Mutating a nanobody against a DUF6922 domain-containing protein

The target is a DUF6922 domain-containing protein from a Saprospiraceae bacterium.

Target sequence: MEKKSPPQLSRVLFWDTDYDSIDWDGKARYVIERVVTRGNWSDWIITREYYGLDRIRAEMLQSRDLDKKTLNFLSKLFNIPQEQFRCYTYIQLNPGHWVY

Starting nanobody, numbered sequentially along the chain: QVQLVESGGGSVQPGGSLRLSCVVSGYTSSIDYMGWFRQVPGKGLEWVSGILVKSGTIYYADSVKGRFTISQDNAKNTVYLQMNSLKPEDTAMYYCAANPSGGGGPFANLYWGKGTQVTVSS

This is the structural model for those sequences.
Amino acid sequence: MEKKSPPQLSRVLFWDTDYDSIDWDGKARYVIERVVTRGNWSDWIITREYYGLDRIRAEMLQSRDLDKKTLNFLSKLFNIPQEQFRCYTYIQLNPGHWVY
Amino acid sequence: QVQLVESGGGSVQPGGSLRLSCVVSGYTSSIDYMGWFRQVPGKGLEWVSGILVKSGTIYYADSVKGRFTISQDNAKNTVYLQMNSLKPEDTAMYYCAANPSGGGGPFANLYWGKGTQVTVSS
């Protein structure tokens, strides 16, 4: 059984929802996006341990909501060209959406 | 501007030890995190160990637990990585990283050193 205790992340990351009701498995992309774009290092370490790098890679490849510095880091972390990330294509089609 | 200087890399035989050092300078805010990453050419970046500077909380990747020890010298803004029982698979360029306090996610303000090579071969 893969029933895990809920991760203890910074609650301020999830200002728009009820932390205690988060579906950690079903909403993994949402959780990981918040952590990598807004969290601290403790949040990242907890998230890495909770989901594992394989799950994080899969979700981040499909994410549209990554900033440029996060994309650059994840590209190096996974050794995957930035062009393979969905957020890279999304930004090329919507050039006003990046906040630097 | 934040600067990180690693030292202590080198070549050793399997079973050997090395001690890496990383000195952080030039920051204007407190440091939240310091840690070590490593990379083999053509592969992804692998997180090795880190310390949350304020609390002293220490983390290790499973691949190095029991063999590597991270420590800090609070007075010198220095982090050490004692690497014991080295294996050929520990061969990599080792990078120190530091994250000063700030918003924008864990990677937005992450500063890196130039790296120090560790080579473990018979």

Nothing here is measured in the laboratory; all structures and effects on binding are computational predictions.

The binder's N99, in the CDR3 loop, rests against the target's W41. Does N99→K make the starting nanobody a better binder? Yes, the prediction is that it does. K99 also lies against W41, while the backbone hydrogen bond from the binder's A108 to the target's K69 disappears. Lysine's long, positively charged side chain may suit the electron-rich tryptophan ring better than a short amide does. This design becomes the parent, the best so far and the base for further mutations.

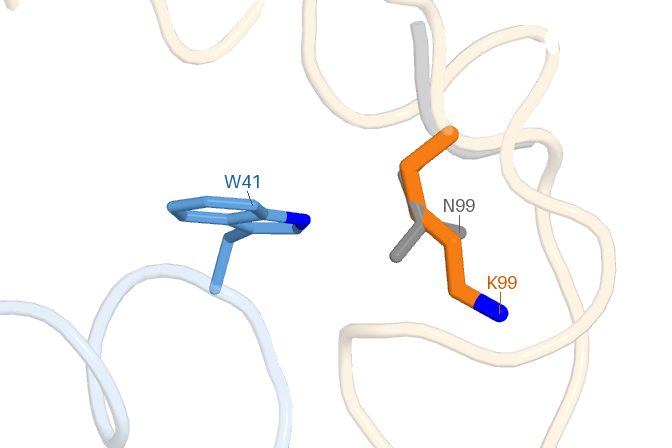
N99→K beside the target's W41, with the old side chain in gray, the new one in orange and target residues in blue. Each close-up shows one of several predicted models, with close polar atoms joined by dashes; the text counts only contacts that most of the models share.

The parent's K99 lies against the target's W41. True or false: relative to the parent, K99→Q would favor binding. False; it is predicted to disfavor binding. Q99 only grazes W41. Glutamine is shorter and uncharged, which probably leaves it less to offer the ring. K99 stays.

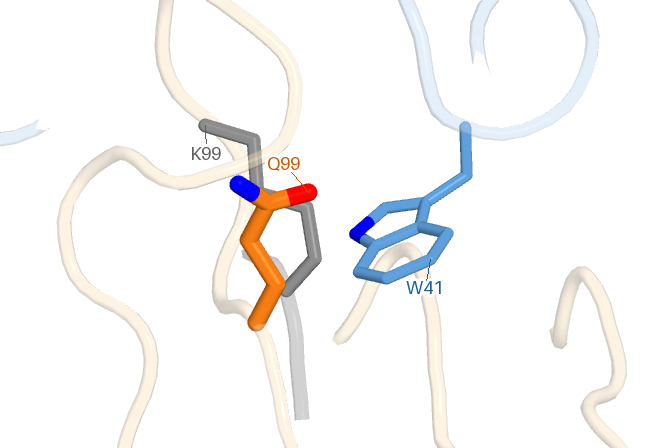
K99→Q beside the target's W41.

In CDR1, the binder's Y33 also presses on the target's W41. Does Y33→P strengthen the binder's hold? No, predicted binding gets much weaker. The design has no reliable modelled position on the target, so there are no new contacts to read. Proline removes the aromatic ring and restricts the backbone, and either change could be responsible.

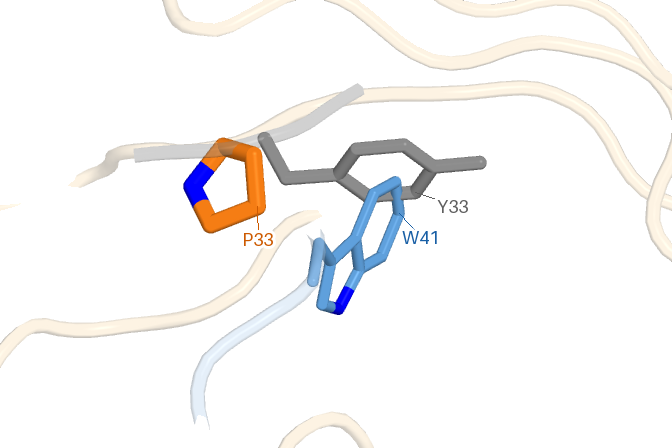
Y33→P with the target's W41.

Were the binder to carry Y33→I, putting a branched hydrophobic side chain in place of the ring that meets the target's W41, how would it fare? Likely far worse than the parent. Again no convincing complex emerges. Isoleucine lacks proline's backbone restriction, so the missing tyrosine side chain is the likelier common cause.

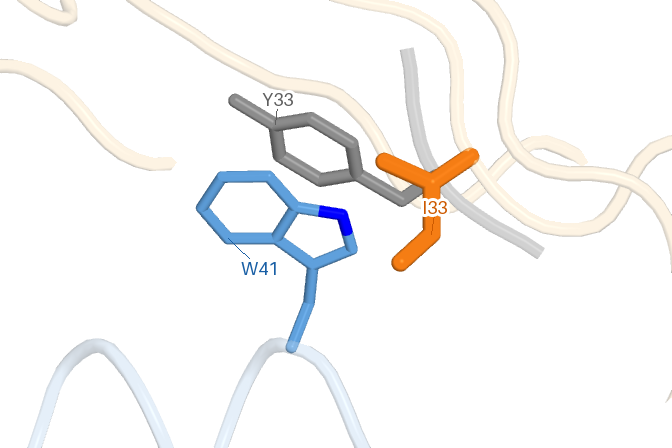
Y33→I with the target's W41.

The binder's G105, in CDR3, forms a backbone-to-backbone hydrogen bond with the target's T37. Does G105→T make a better binder? No, a much worse one by prediction, with no dependable binding arrangement. Where two backbones come this close, there may be no room for threonine's side chain.

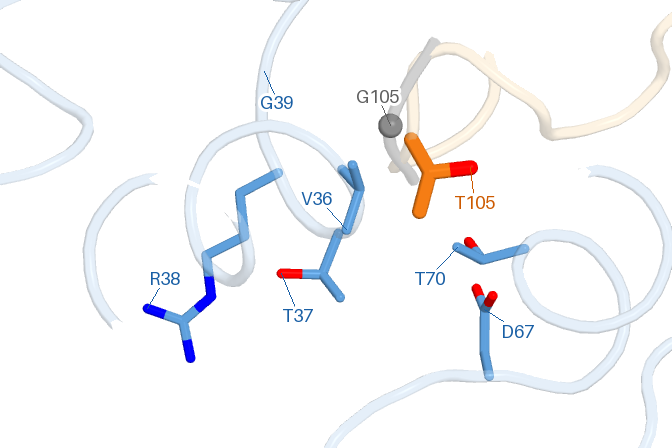
G105→T among the target's V36, T37, R38, G39, D67 and T70.

In CDR2, the binder's Y59 sits against I45 on a target helix. True or false: Y59→D would favor binding. False; it is predicted to disfavor binding strongly. D59 forms a salt bridge with the target's R48, but gives up the packing on I45 and comes near the target's E49, another negative charge. The backbone hydrogen bond from the binder's G42 to the target's N79 is also lost. The salt bridge apparently cannot make up for these costs.

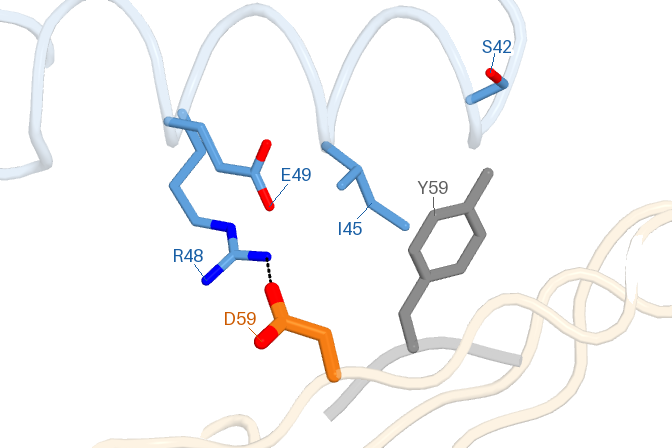
Y59→D near the target's S42, I45, R48 and E49.

Does G105→R, at the binder glycine whose backbone bonds to the target's T37, tighten the hold on the target? No, predicted binding weakens greatly, and the binder cannot be placed with any certainty. Arginine is flexible where threonine is branched, yet both do badly, which suggests that having a side chain at all is the difficulty.

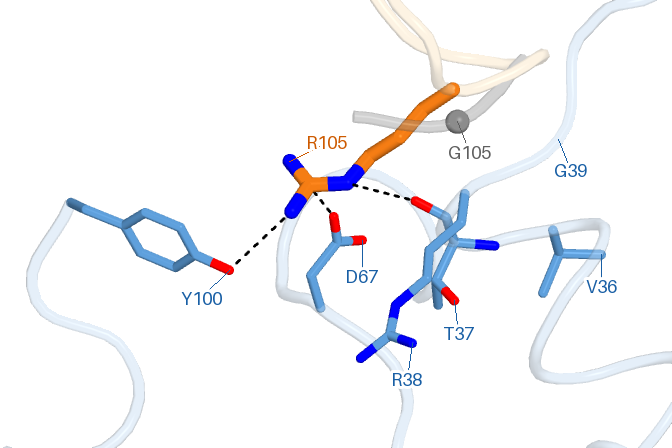
G105→R among the target's V36, T37, R38, G39, D67 and Y100.

Were the binder to carry K99→E, reversing the charge that rests against the target's W41, how would it fare? Likely far worse than the parent. E99 still contacts W41, and the binder's W47 now does too, but the binder's L110 loses its packing on the target's F73. A negative charge is plausibly a poor partner for the tryptophan ring, which would fit lysine's advantage over both asparagine and glutamine.

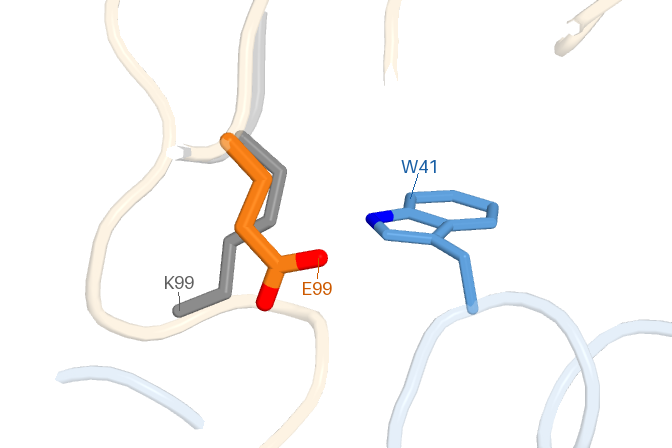
K99→E beside the target's W41.

The binder's L52, in CDR2, makes only glancing contact with the target's W41 and S42. Does L52→I make a better binder? Yes, it is predicted to. I52 packs against W41. Isoleucine is the same size as leucine but branches nearer the backbone, which seems to put its hydrophobic surface where the ring can use it. This design, with K99 and I52, becomes the parent.

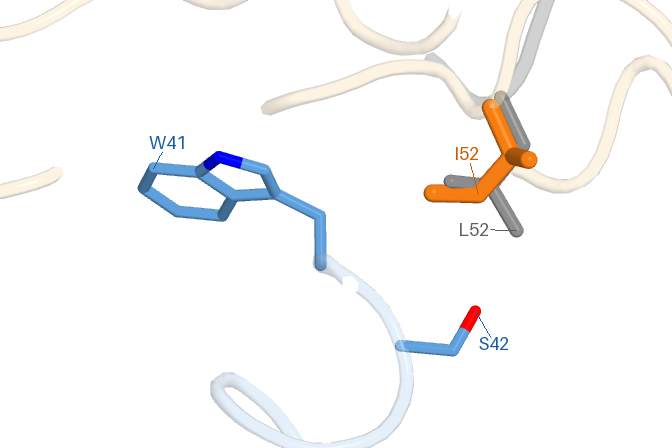
L52→I near the target's W41 and S42.

In CDR3, the binder's G104 just brushes the target's V36, T37 and D67. True or false: G104→S would favor binding. False; predicted binding is essentially unaffected. S104 gains a hydrogen bond to the backbone of the target's T37, while one that the parent's Y59 makes to the target's S42 is lost. The gain and loss may roughly cancel. The parent keeps G104.

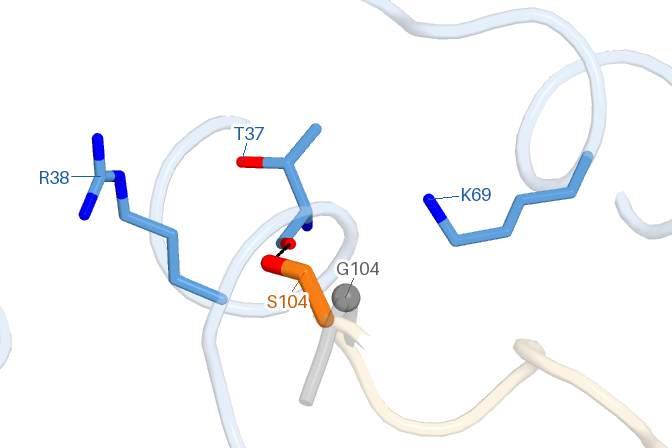
G104→S near the target's T37, R38 and K69.

With I52 in place, the binder's G105 still bonds to the backbone of the target's T37. Does G105→T strengthen binding in this parent? No, predicted binding gets much weaker, once more without a trustworthy complex. Better packing in CDR2 apparently does nothing to make room in CDR3.

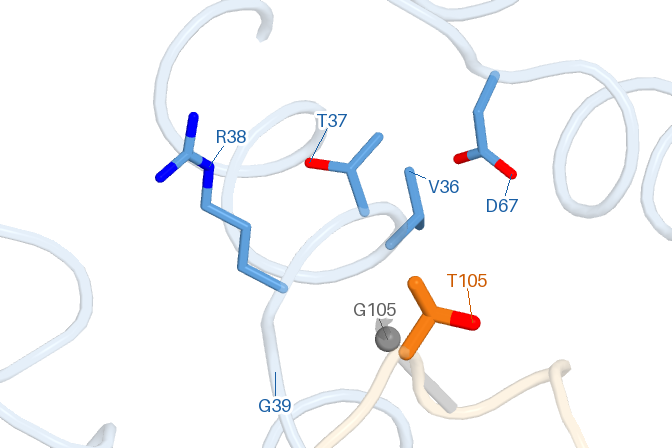
G105→T among the target's V36, T37, R38, G39 and D67.

The binder's F107, in CDR3, nestles among the target's V36, W41, W44, T70 and F73. Were the binder to carry F107→L, how would it fare? Likely worse than the parent. L107 keeps most of these neighbors but trades the target's T70 for L74. The binder's P106 and N109 gain contacts with the target's N40 and K69, respectively. However, the binder's K99 no longer packs on W41, and P106 loses its backbone hydrogen bond to that residue. Leucine probably fills this aromatic pocket less well, letting the loop shift.

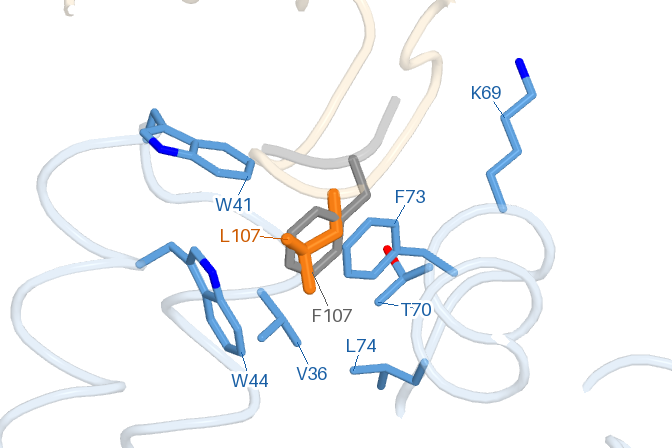
F107→L among the target's V36, W41, W44, T70, F73 and L74.

Next door, the binder's P106 lies against the target's V36, G39, W41 and W44, and its backbone hydrogen-bonds to W41. Does P106→I make a better binder? No, the prediction is a far worse one. I106 forms a backbone hydrogen bond with the target's G39 and packs on N40 and W41, but loses V36, W44 and the bond to W41. The binder's K99 and L110 also come away from W41. Proline's rigid ring likely sets the loop shape that these contacts need.

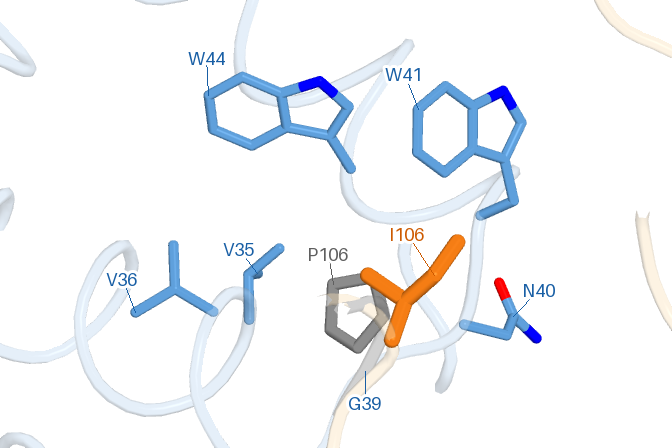
P106→I among the target's V35, V36, G39, N40, W41 and W44.

True or false: Y33→L, at the CDR1 tyrosine that leans on the target's W41, would favor binding. False; it is predicted to be strongly unfavorable. L33 does pack on W41, and the binder's W47 joins it. But the binder's I52 loses W41, and its F107 loses the target's T70. Simply touching the tryptophan seems insufficient; tyrosine's broad ring may also keep the surrounding side chains in position.

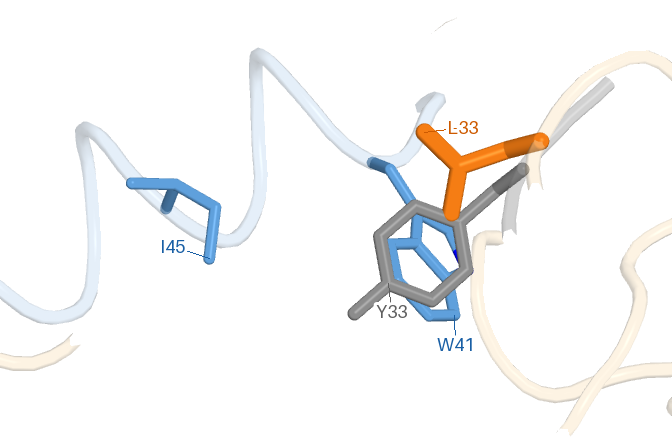
Y33→L near the target's W41 and I45.

Does G105→V, adding a small hydrophobic side chain where the binder's backbone meets the target's T37, strengthen the hold? No, predicted binding is far weaker, and no credible placement is found. Valine resembles threonine in shape but has no hydroxyl, so space or backbone geometry looks more important here than polarity.

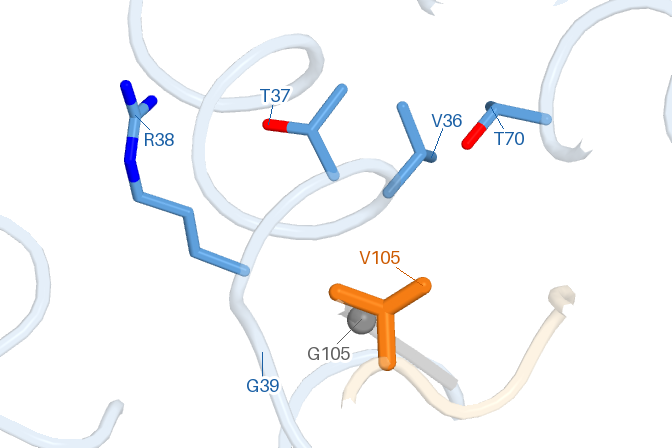
G105→V among the target's V36, T37, R38, G39 and T70.

The parent's Y59 rests on the target's I45 and hydrogen-bonds to its S42. Were the binder to carry Y59→R, how would it fare? Likely far worse than the parent. R59 keeps the I45 contact and forms a salt bridge with the target's E49, but the bond to S42 is gone. The contacts alone do not explain so large a drop. Since aspartate also gains a salt bridge and does badly, this site seems to prefer tyrosine's neutral ring to either charge.

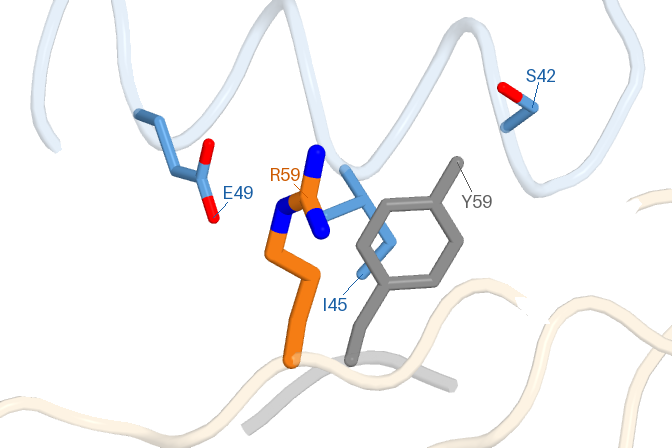
Y59→R near the target's S42, I45 and E49.

Does Y33→M, replacing the binder's ring against the target's W41 with a flexible hydrophobic chain, make a better binder? No, a much worse one in the prediction, with no well-defined complex. Methionine can adapt to many pockets, so the result supports the idea that this position needs tyrosine's flat shape, or perhaps its hydroxyl.

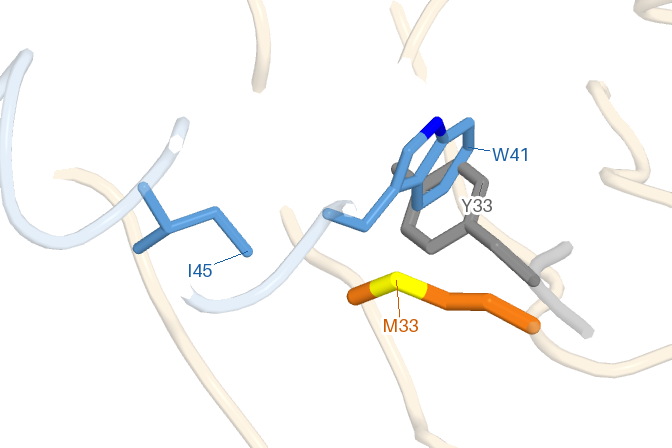
Y33→M with the target's W41 and I45.

True or false: in the parent carrying I52, G105→R at the backbone contact with the target's T37 would favor binding. False; it is again predicted to disfavor binding heavily, and the binder's position remains unresolved. The loop probably depends on glycine's small size, its backbone freedom, or both.

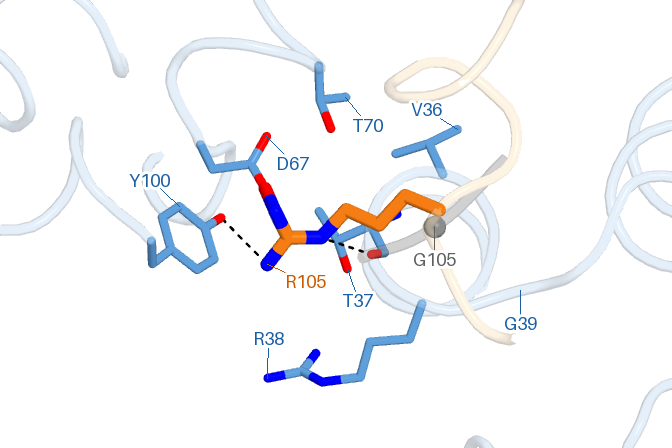
G105→R among the target's V36, T37, R38, G39, D67, T70 and Y100.

Does F107→S, at the binder ring surrounded by the target's V36, W41, W44, T70 and F73, strengthen the hold? No, predicted binding gets much weaker, and no reliable complex is modelled. Small, polar serine would leave the hydrophobic pocket mostly empty, which may be why it costs more than leucine does.

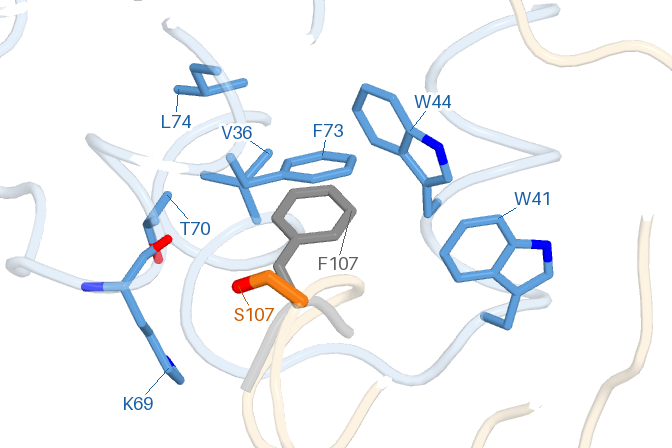
F107→S among the target's V36, W41, W44, T70, F73 and L74.

The best design overall carries N99→K and L52→I. It is predicted to bind far better than the starting nanobody, and its interface is modelled with confidence.

Final sequence: QVQLVESGGGSVQPGGSLRLSCVVSGYTSSIDYMGWFRQVPGKGLEWVSGIIVKSGTIYYADSVKGRFTISQDNAKNTVYLQMNSLKPEDTAMYYCAAKPSGGGGPFANLYWGKGTQVTVSS

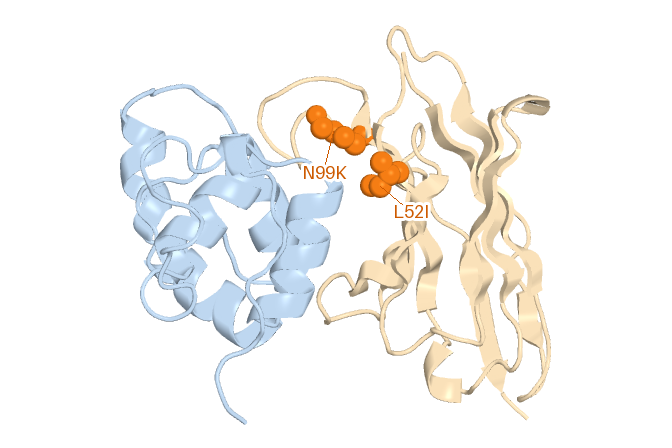
The whole final complex, with the target in pale blue, the binder in pale orange and the side chains that differ from the start as orange spheres.

The predictions favor a binder that closely surrounds the target's W41. The binder's Y33, I52, K99, P106, F107 and L110 all pack against it, and both retained mutations lie in this group. The preferred side chains are specific: tyrosine over aliphatic replacements at 33, isoleucine over leucine at 52, and a long, positive lysine over an amide or an acid at 99.

In the binder's CDR3, the predictions favor glycine at 105 for the backbone bond to the target's T37, proline at 106 to shape the loop, and phenylalanine at 107 to fill the pocket lined by the target's V36, W41, W44, T70 and F73. Position 104 tolerates serine without benefit. In CDR2, tyrosine at 59 suits the target's S42 and I45.

The binder's framework contributes too, although these positions are not varied. Its F37 and W112 pack on the target's F73, its W47 on I45 and R48, and the backbones of its G42 and L45 bond to the target's N79, K76 and L77.

The changes to avoid, by these predictions, are adding a side chain at 105, replacing the rings at 33, 106 or 107, placing a negative charge at 99, and trading the binder's Y59 for a charged residue, even one that forms a salt bridge.